Engineer: How does a nanobody grip a surface that mixes greasy side chains, exposed backbone and scattered charges? That is the problem at this site on small ribosomal subunit protein uS8, from the PVC group.

The target sequence is: MSLSDPIADLLTRIRNAKSARHRFVVFRPSKVKLAVIKVLQENGFVGECLVNEEKREARLFLKYANGREPVLKGLKRMSSPSARQYVGYLEIPIVYGGMGVAIVSTSKGIRDGKAARRDRLGGELLCVVW

The starting nanobody is: QVQLVESGGGLVQTGDSLRLSCAASGRTISNFNMGWFRQAPGKERELVAAIIGSGGITYYADFAKGRFTISRDNAKNMLYLRMSSLKPEDTAVYYCAAQAPDPYVFYQPQIDYWGQGTQVTVSS

Structure prediction before any mutation:
């Protein structure tokens, strides 16, 4: 499948799988997608990500609390190919009153908003999650 | 259309307290996200504190935590910033800001209305 916004596709797959309460979501891995997922993992939103390089396929395990409530409550694509959004480190958004996370593509790699602000790095605001 | 007018700035000494006020007029904004930003000479504007929606959920920049308190009075269309333990590095123009309701995202590029600013100067 040829996509104009692979990050939006990943977020949609995660959103759909979360809404259906699936154990994991299947996607085609890429460096950018895996870097976004690493930020989600470091912030406790999702579980393990298992990559099958031979099949060019990955499985991202979702987290649920209290039996069935998704830990990852929502995701929003901010920058898109048709409307890029860039922020300085002081402009990185507050997400869900501080309980959520911004994900920013910086010159030093993909970071969550707290890390980007701490390191005084701005960049492309890829998405926000909560 | 909304107009925001800040007041309460001034010259104070290190360690003093100061309360900033922001009066909103034009329309009811009780469900808007509101915030205080500041800009020192030669520096970029930065968030100080925010209050999300009609109240109850607040956010503070690291330098403001424990020293500043944001609050709002929806009946009077007022936003407040109580600043205590002021330091010379708090010297800046403080701006009131309002963003149309968005429960998930609050940040400077989406601010719909800005006040003109009020100067706070903290002497050593």
């Amino acid at each position: 499948m040829s996509l104009s916004d692979p990050i939006a596709d990943l977020l949609t797959r995660i959103r759909n799988a979360k809404s259906a309460r699936h154990r994991f979501v299947v996607f085609r891995p890429s460096k950018v997608k895996l870097a976004v997922i690493k930020v989600l993992q470091e912030n406790g939103f999702v579980g393990e990500c298992l990559v099958n390089e031979e099949k060019r396929e990955a499985r991202l395990f979702l987290k649920y609390a209290n039996g069935r409530e998704p830990v990852l409550k929502g995701l929003k694509r901010m920058s898109s190919p048709s409307a890029r959004q860039y922020v300085g480190y002081l402009e990185i958004p507050i997400v869900y009153g501080g309980m959520g996370v911004a994900i920013v593509s910086t010159s030093k790699g993909i970071r969550d908003g707290k890390a980007a602000r701490r390191d005084r790095l701005g960049g492309e605001l890829l998405c926000v999650v909560w | 259309q909304v107009q925001l007018v800040e007041s309460g700035g001034g010259l104070v000494q290190t360690g003093d307290s100061l309360r900033l006020s922001c009066a909103a007029s034009g329309r009811t904004i009780s469900n808007f996200n509101m915030g205080w930003f500041r800009q020192a000479p030669g520096k970029e504007r930065e968030l100080v504190a925010a209050i999300i929606g009609s109240g109850g959920i607040t956010y503070y920049a690291d330098f403001a935590k424990g020293r500043f308190t944001i609050s709002r009075d929806n009946a009077k269309n007022m936003l407040y910033l109580r600043m205590s333990s002021l330091k010379p590095e708090d010297t800046a123009v403080y701006y009131c800001a309002a963003q149309a309701p968005d429960p998930y995202v609050f940040y400077q590029p989406q601010i719909d209305y800005w006040g003109q600013g009020t100067q706070v100067t903290v002497s050593s």

Analyst: The structures and binding effects are all computed estimates that would need experimental confirmation. Numbering runs sequentially along each chain, without an antibody scheme.

At the start, the binder's CDR3 makes most of the contacts. Its Y104 and F106 form backbone-to-backbone hydrogen bonds with target Y96 and I94, V105 rests on target P93, and D102 forms a salt bridge with target K76. Binder framework residues E46 and L47 meet target L90 and I94.

Engineer: What does Y107L do in the binder's CDR3?

Analyst: It ranks far lower, with no reliable pose, so the starting design stays. Y107 lies against target M78, V87, P93 and L125 and hydrogen bonds to Q85. Leucine is smaller and lacks the hydroxyl, and it probably cannot cover that broad hydrophobic patch.

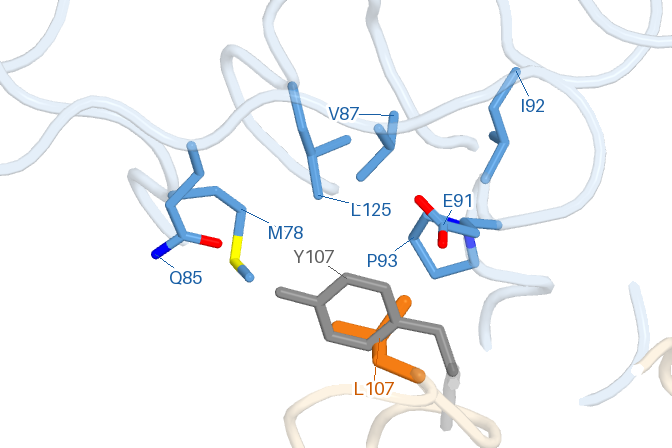
Y107L near target M78, Q85, V87, P93 and L125, with the old side chain gray, the new one orange and target residues blue. These views use one predicted model apiece and draw its polar contacts as dashes; the text goes by what most predictions agree on, which may be fewer bonds.

Engineer: And Y104I/Y107W?

Analyst: The pair ranks higher and becomes the best design so far. I104 retains tyrosine's backbone bond to target Y96 and its packing against Y96 and W130. W107 covers the same patch as Y107 but loses the bond to Q85, while binder V105 gains contact with target V128. The larger ring may suit the patch, though neither edit can be credited alone.

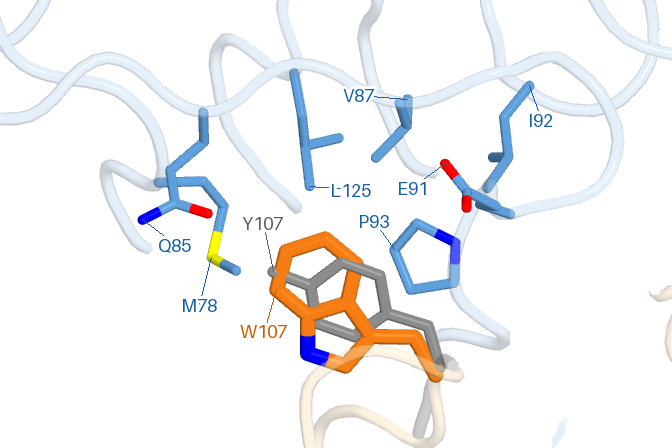
Y107W among target M78, Q85, V87, P93 and L125.

Engineer: What about Y59S, over in CDR2?

Analyst: Predicted binding is worse, so Y59 stays. Tyrosine reaches target I94 and G98, whereas serine reaches only I94. Glycine leaves the backbone exposed, and a flat ring plausibly covers it in a way that short serine cannot.

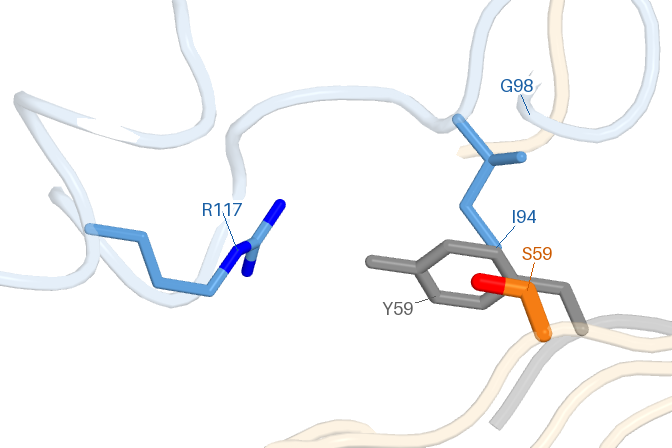
Y59S with target I94, G98 and R117.

Engineer: Back in CDR3, how does I104P/F106Y fare?

Analyst: It ranks far below the best design so far and has no dependable pose. Both positions normally bond to target backbone, at Y96 and I94. Proline lacks an amide hydrogen and could disrupt that pairing, but the added hydroxyl at 106 may also matter.

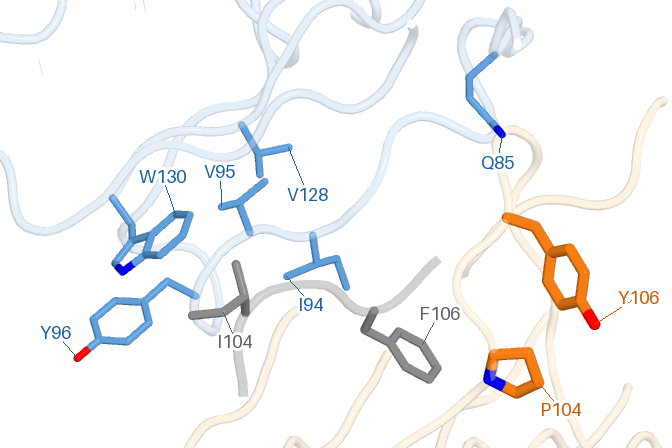
I104P/F106Y laid onto the earlier design's pose, near target I94, Y96 and W130.

Engineer: What happens with F106V?

Analyst: It is predicted to bind far worse, and its placement is uncertain. F106 both bonds to the backbone of target I94 and packs against that residue. Valine could make the same bond, so the missing ring is the likelier cause.

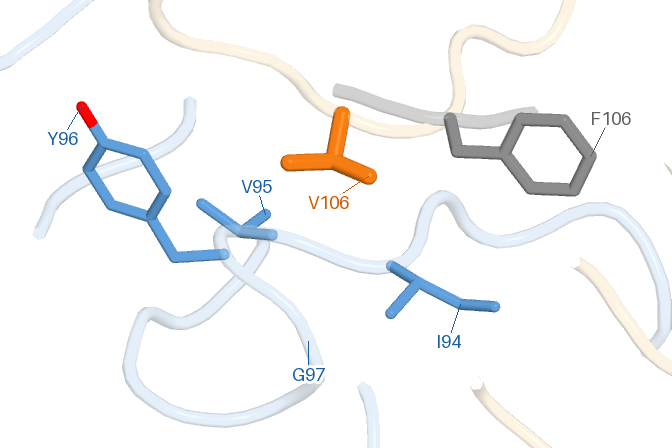
F106V beside target I94, Y96 and G97.

Engineer: And P103A/F106M?

Analyst: This also ranks far lower, without a credible pose. P103 only grazes target Y96, while F106 sits against I94. Both edits swap a ring for something more flexible, which may loosen the loop, but their effects cannot be separated here.

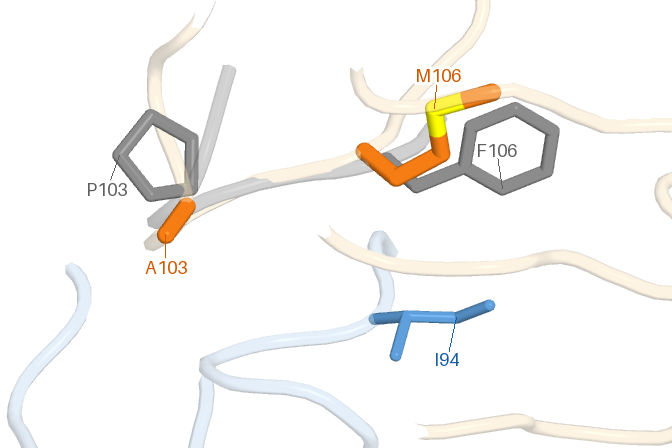
P103A/F106M with target I94.

Engineer: What does F106Y do by itself?

Analyst: The design ranks far lower, and no convincing pose emerges. Tyrosine keeps the ring that lies against target I94 and adds only a hydroxyl. That suggests the position has little room, or no partner, for a polar tip.

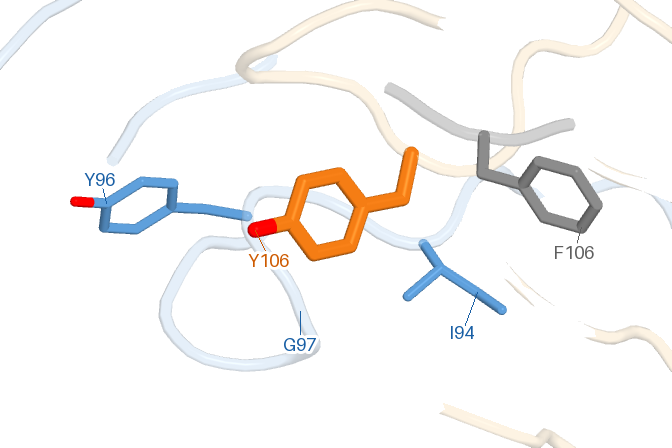
F106Y near target I94, Y96 and G97.

Engineer: How about I104F?

Analyst: Predicted binding is far worse, so I104 remains. F104 keeps the backbone bond to target Y96 and the packing on Y96 and W130. Binder W107 gains a hydrogen bond to the backbone of target E91, while binder V105 loses V128. The loop may shift, but the starting tyrosine also carries a ring, and the contacts do not fully explain the drop.

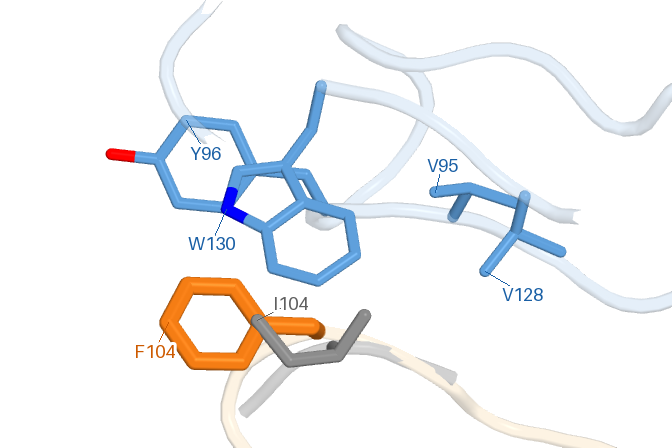
I104F with target V95, Y96, V128 and W130.

Engineer: And V105I, next door?

Analyst: That ranks far higher and is now the best design so far. Valine touches target V128, and isoleucine reaches both V128 and M78. Its extra carbon probably fills space between those hydrophobic side chains. Binder W107 also bonds to the backbone of target E91, though the same bond appears with I104F and so cannot ensure a gain.

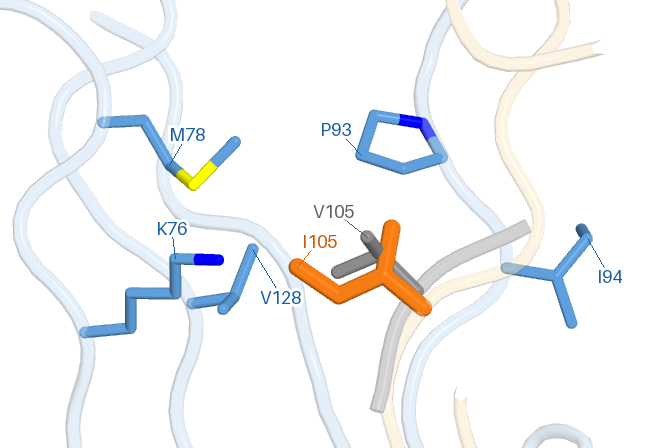
V105I among target K76, M78, P93 and V128.

Engineer: What does P103A do alone?

Analyst: It is predicted to bind far worse, and proline stays. P103 merely brushes target Y96, and alanine makes no lasting contact. Binder I52 and I105 pick up target G97 and P93, so lost contact is a poor explanation. Proline may instead hold the loop in shape.

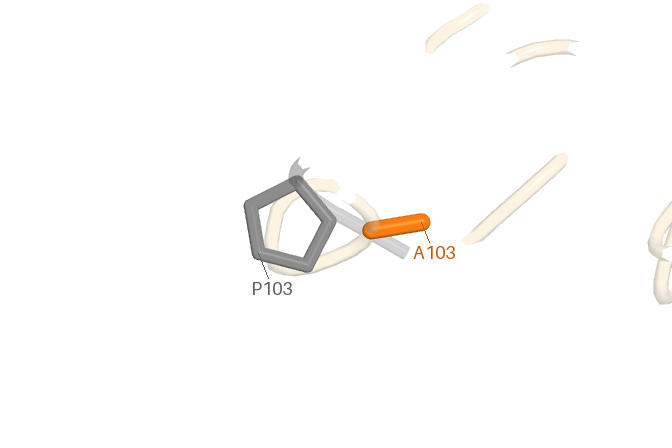
P103A, with no target residue close enough to be drawn.

Engineer: What comes of F106G?

Analyst: It ranks far lower and yields no trustworthy pose. In the best design so far, F106's only steady target contact is the backbone bond to I94. Glycine could form that bond too, so the ring may be supporting the loop's conformation.

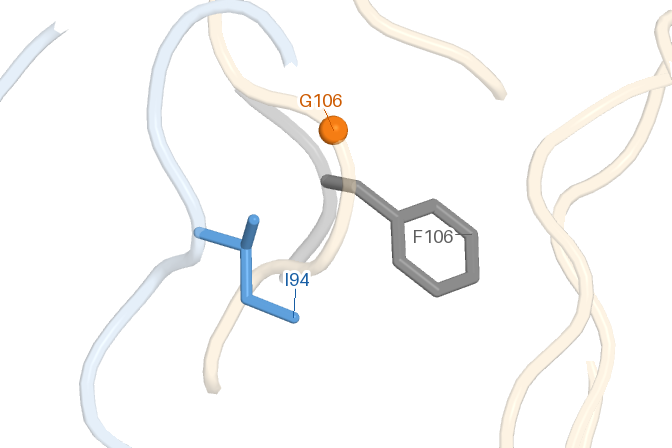
F106G beside target I94.

Engineer: Further along CDR3, what about P109R?

Analyst: It is predicted to bind better and takes over as the best design so far. P109 has no persistent target contact. Arginine hydrogen bonds to target Q85 and the backbone of Y86, and forms a salt bridge with E91. Its length and positively charged, hydrogen-donating tip seem well matched to this polar cluster.

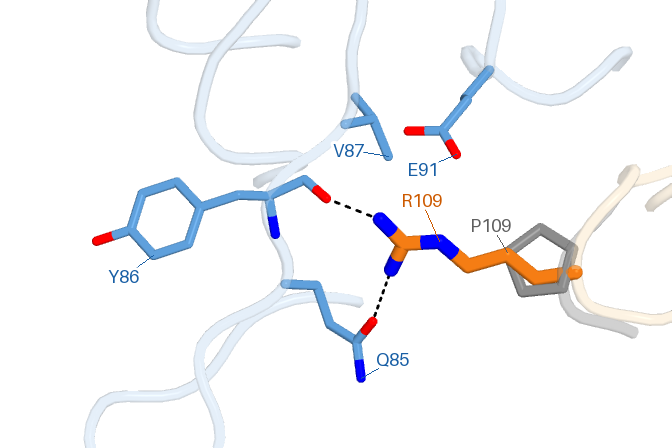
P109R with target Q85, Y86, V87 and E91.

Engineer: How does F106M/Q108R compare?

Analyst: It ranks far lower and is dropped. M106 keeps the backbone bond to target I94 and packs against it. Q108 only skims target L90, whereas R108 lies against E91 and forms a salt bridge with it. These added contacts do not explain the loss. Removing the ring or crowding two arginines around E91 might.

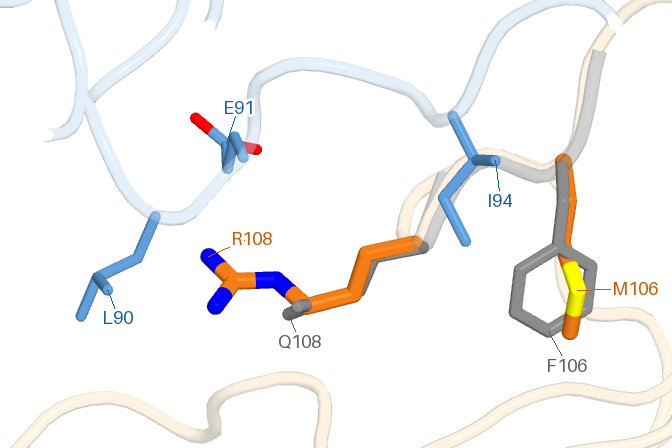
F106M/Q108R near target L90, E91 and I94.

Engineer: And F106I?

Analyst: Predicted binding is far worse, with no secure pose to inspect. Isoleucine is hydrophobic but branches close to the backbone, where F106 bonds to target I94. Greasiness alone apparently cannot replace the flat ring.

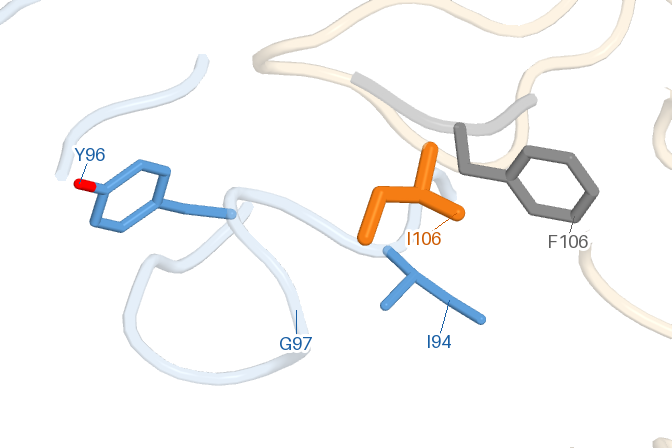
F106I with target I94, Y96 and G97.

Engineer: What about F106Y/R109Y?

Analyst: The combination ranks far lower and lacks a reliable pose. Tyrosine at 109 cannot reproduce arginine's salt bridge to target E91, and it may miss Q85 and Y86. However, F106Y alone, beside target I94, already ranks far lower in an earlier design, so the cost of R109Y is unknown.

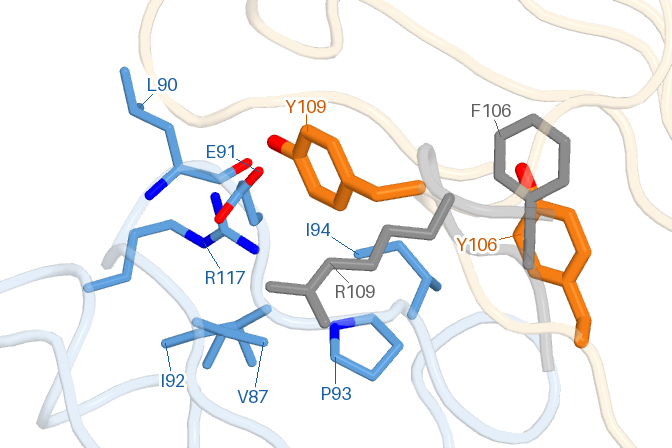
F106Y/R109Y laid onto the earlier design's pose, near target V87, E91 and I94.

Engineer: How does I104R/I105P do?

Analyst: It is predicted to bind far worse, with no clear placement, and is not kept. I104 packs against target Y96 and W130, and I105 against M78 and V128. Arginine brings charge to that nonpolar surface, and proline may distort the backbone between two hydrogen-bonded positions. Either could be responsible.

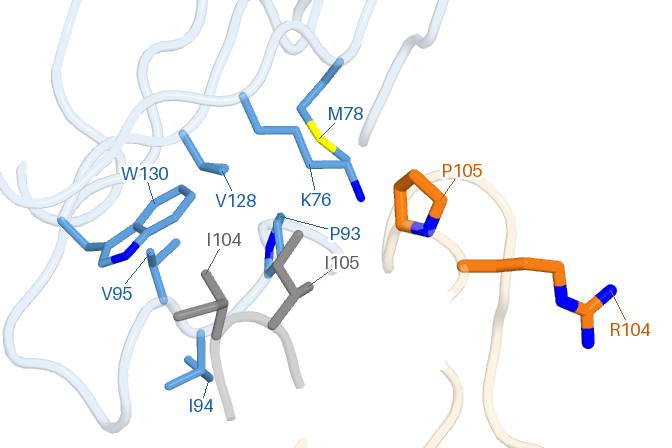
I104R/I105P laid onto the earlier design's pose, near target M78, V128 and W130.

Engineer: Which design comes out best overall?

Analyst: The one carrying Y104I/V105I/Y107W/P109R. It ranks far higher than the start, and its interface is predicted with confidence.

Its sequence is: QVQLVESGGGLVQTGDSLRLSCAASGRTISNFNMGWFRQAPGKERELVAAIIGSGGITYYADFAKGRFTISRDNAKNMLYLRMSSLKPEDTAVYYCAAQAPDPIIFWQRQIDYWGQGTQVTVSS

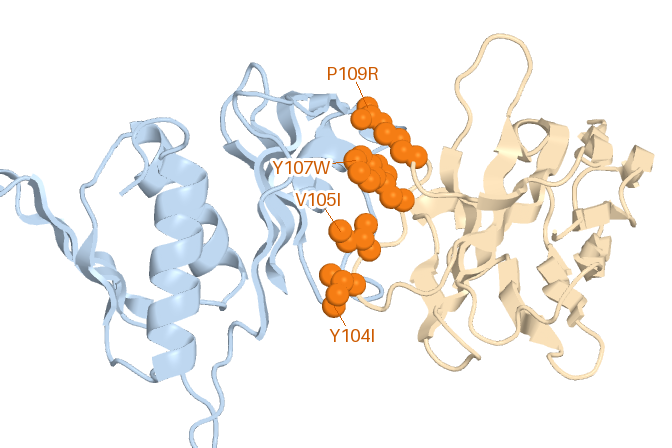
The whole final complex, with the target pale blue, the binder pale orange and the side chains that differ from the start as orange spheres.

Engineer: So what does this target want from a binder?

Analyst: The predictions favor a CDR3 that pairs its backbone with target Y96 and I94 through positions 104 and 106, with hydrophobic side chains alongside. They prefer isoleucine to phenylalanine at 104, against target Y96 and W130, and isoleucine to valine at 105, spanning M78 and V128. Position 107 favors a large aromatic over target M78, V87, P93 and L125. At 109, arginine suits the polar cluster of target Q85, Y86 and E91.

They also favor keeping binder P103 and F106, which probably shape the loop, and Y59 over target I94 and G98. Every variant that replaces F106 ranks far lower, even with tyrosine. Avoid shrinking 59 or 107, and be wary of proline or charge at 104 and 105, although those appear only in paired edits.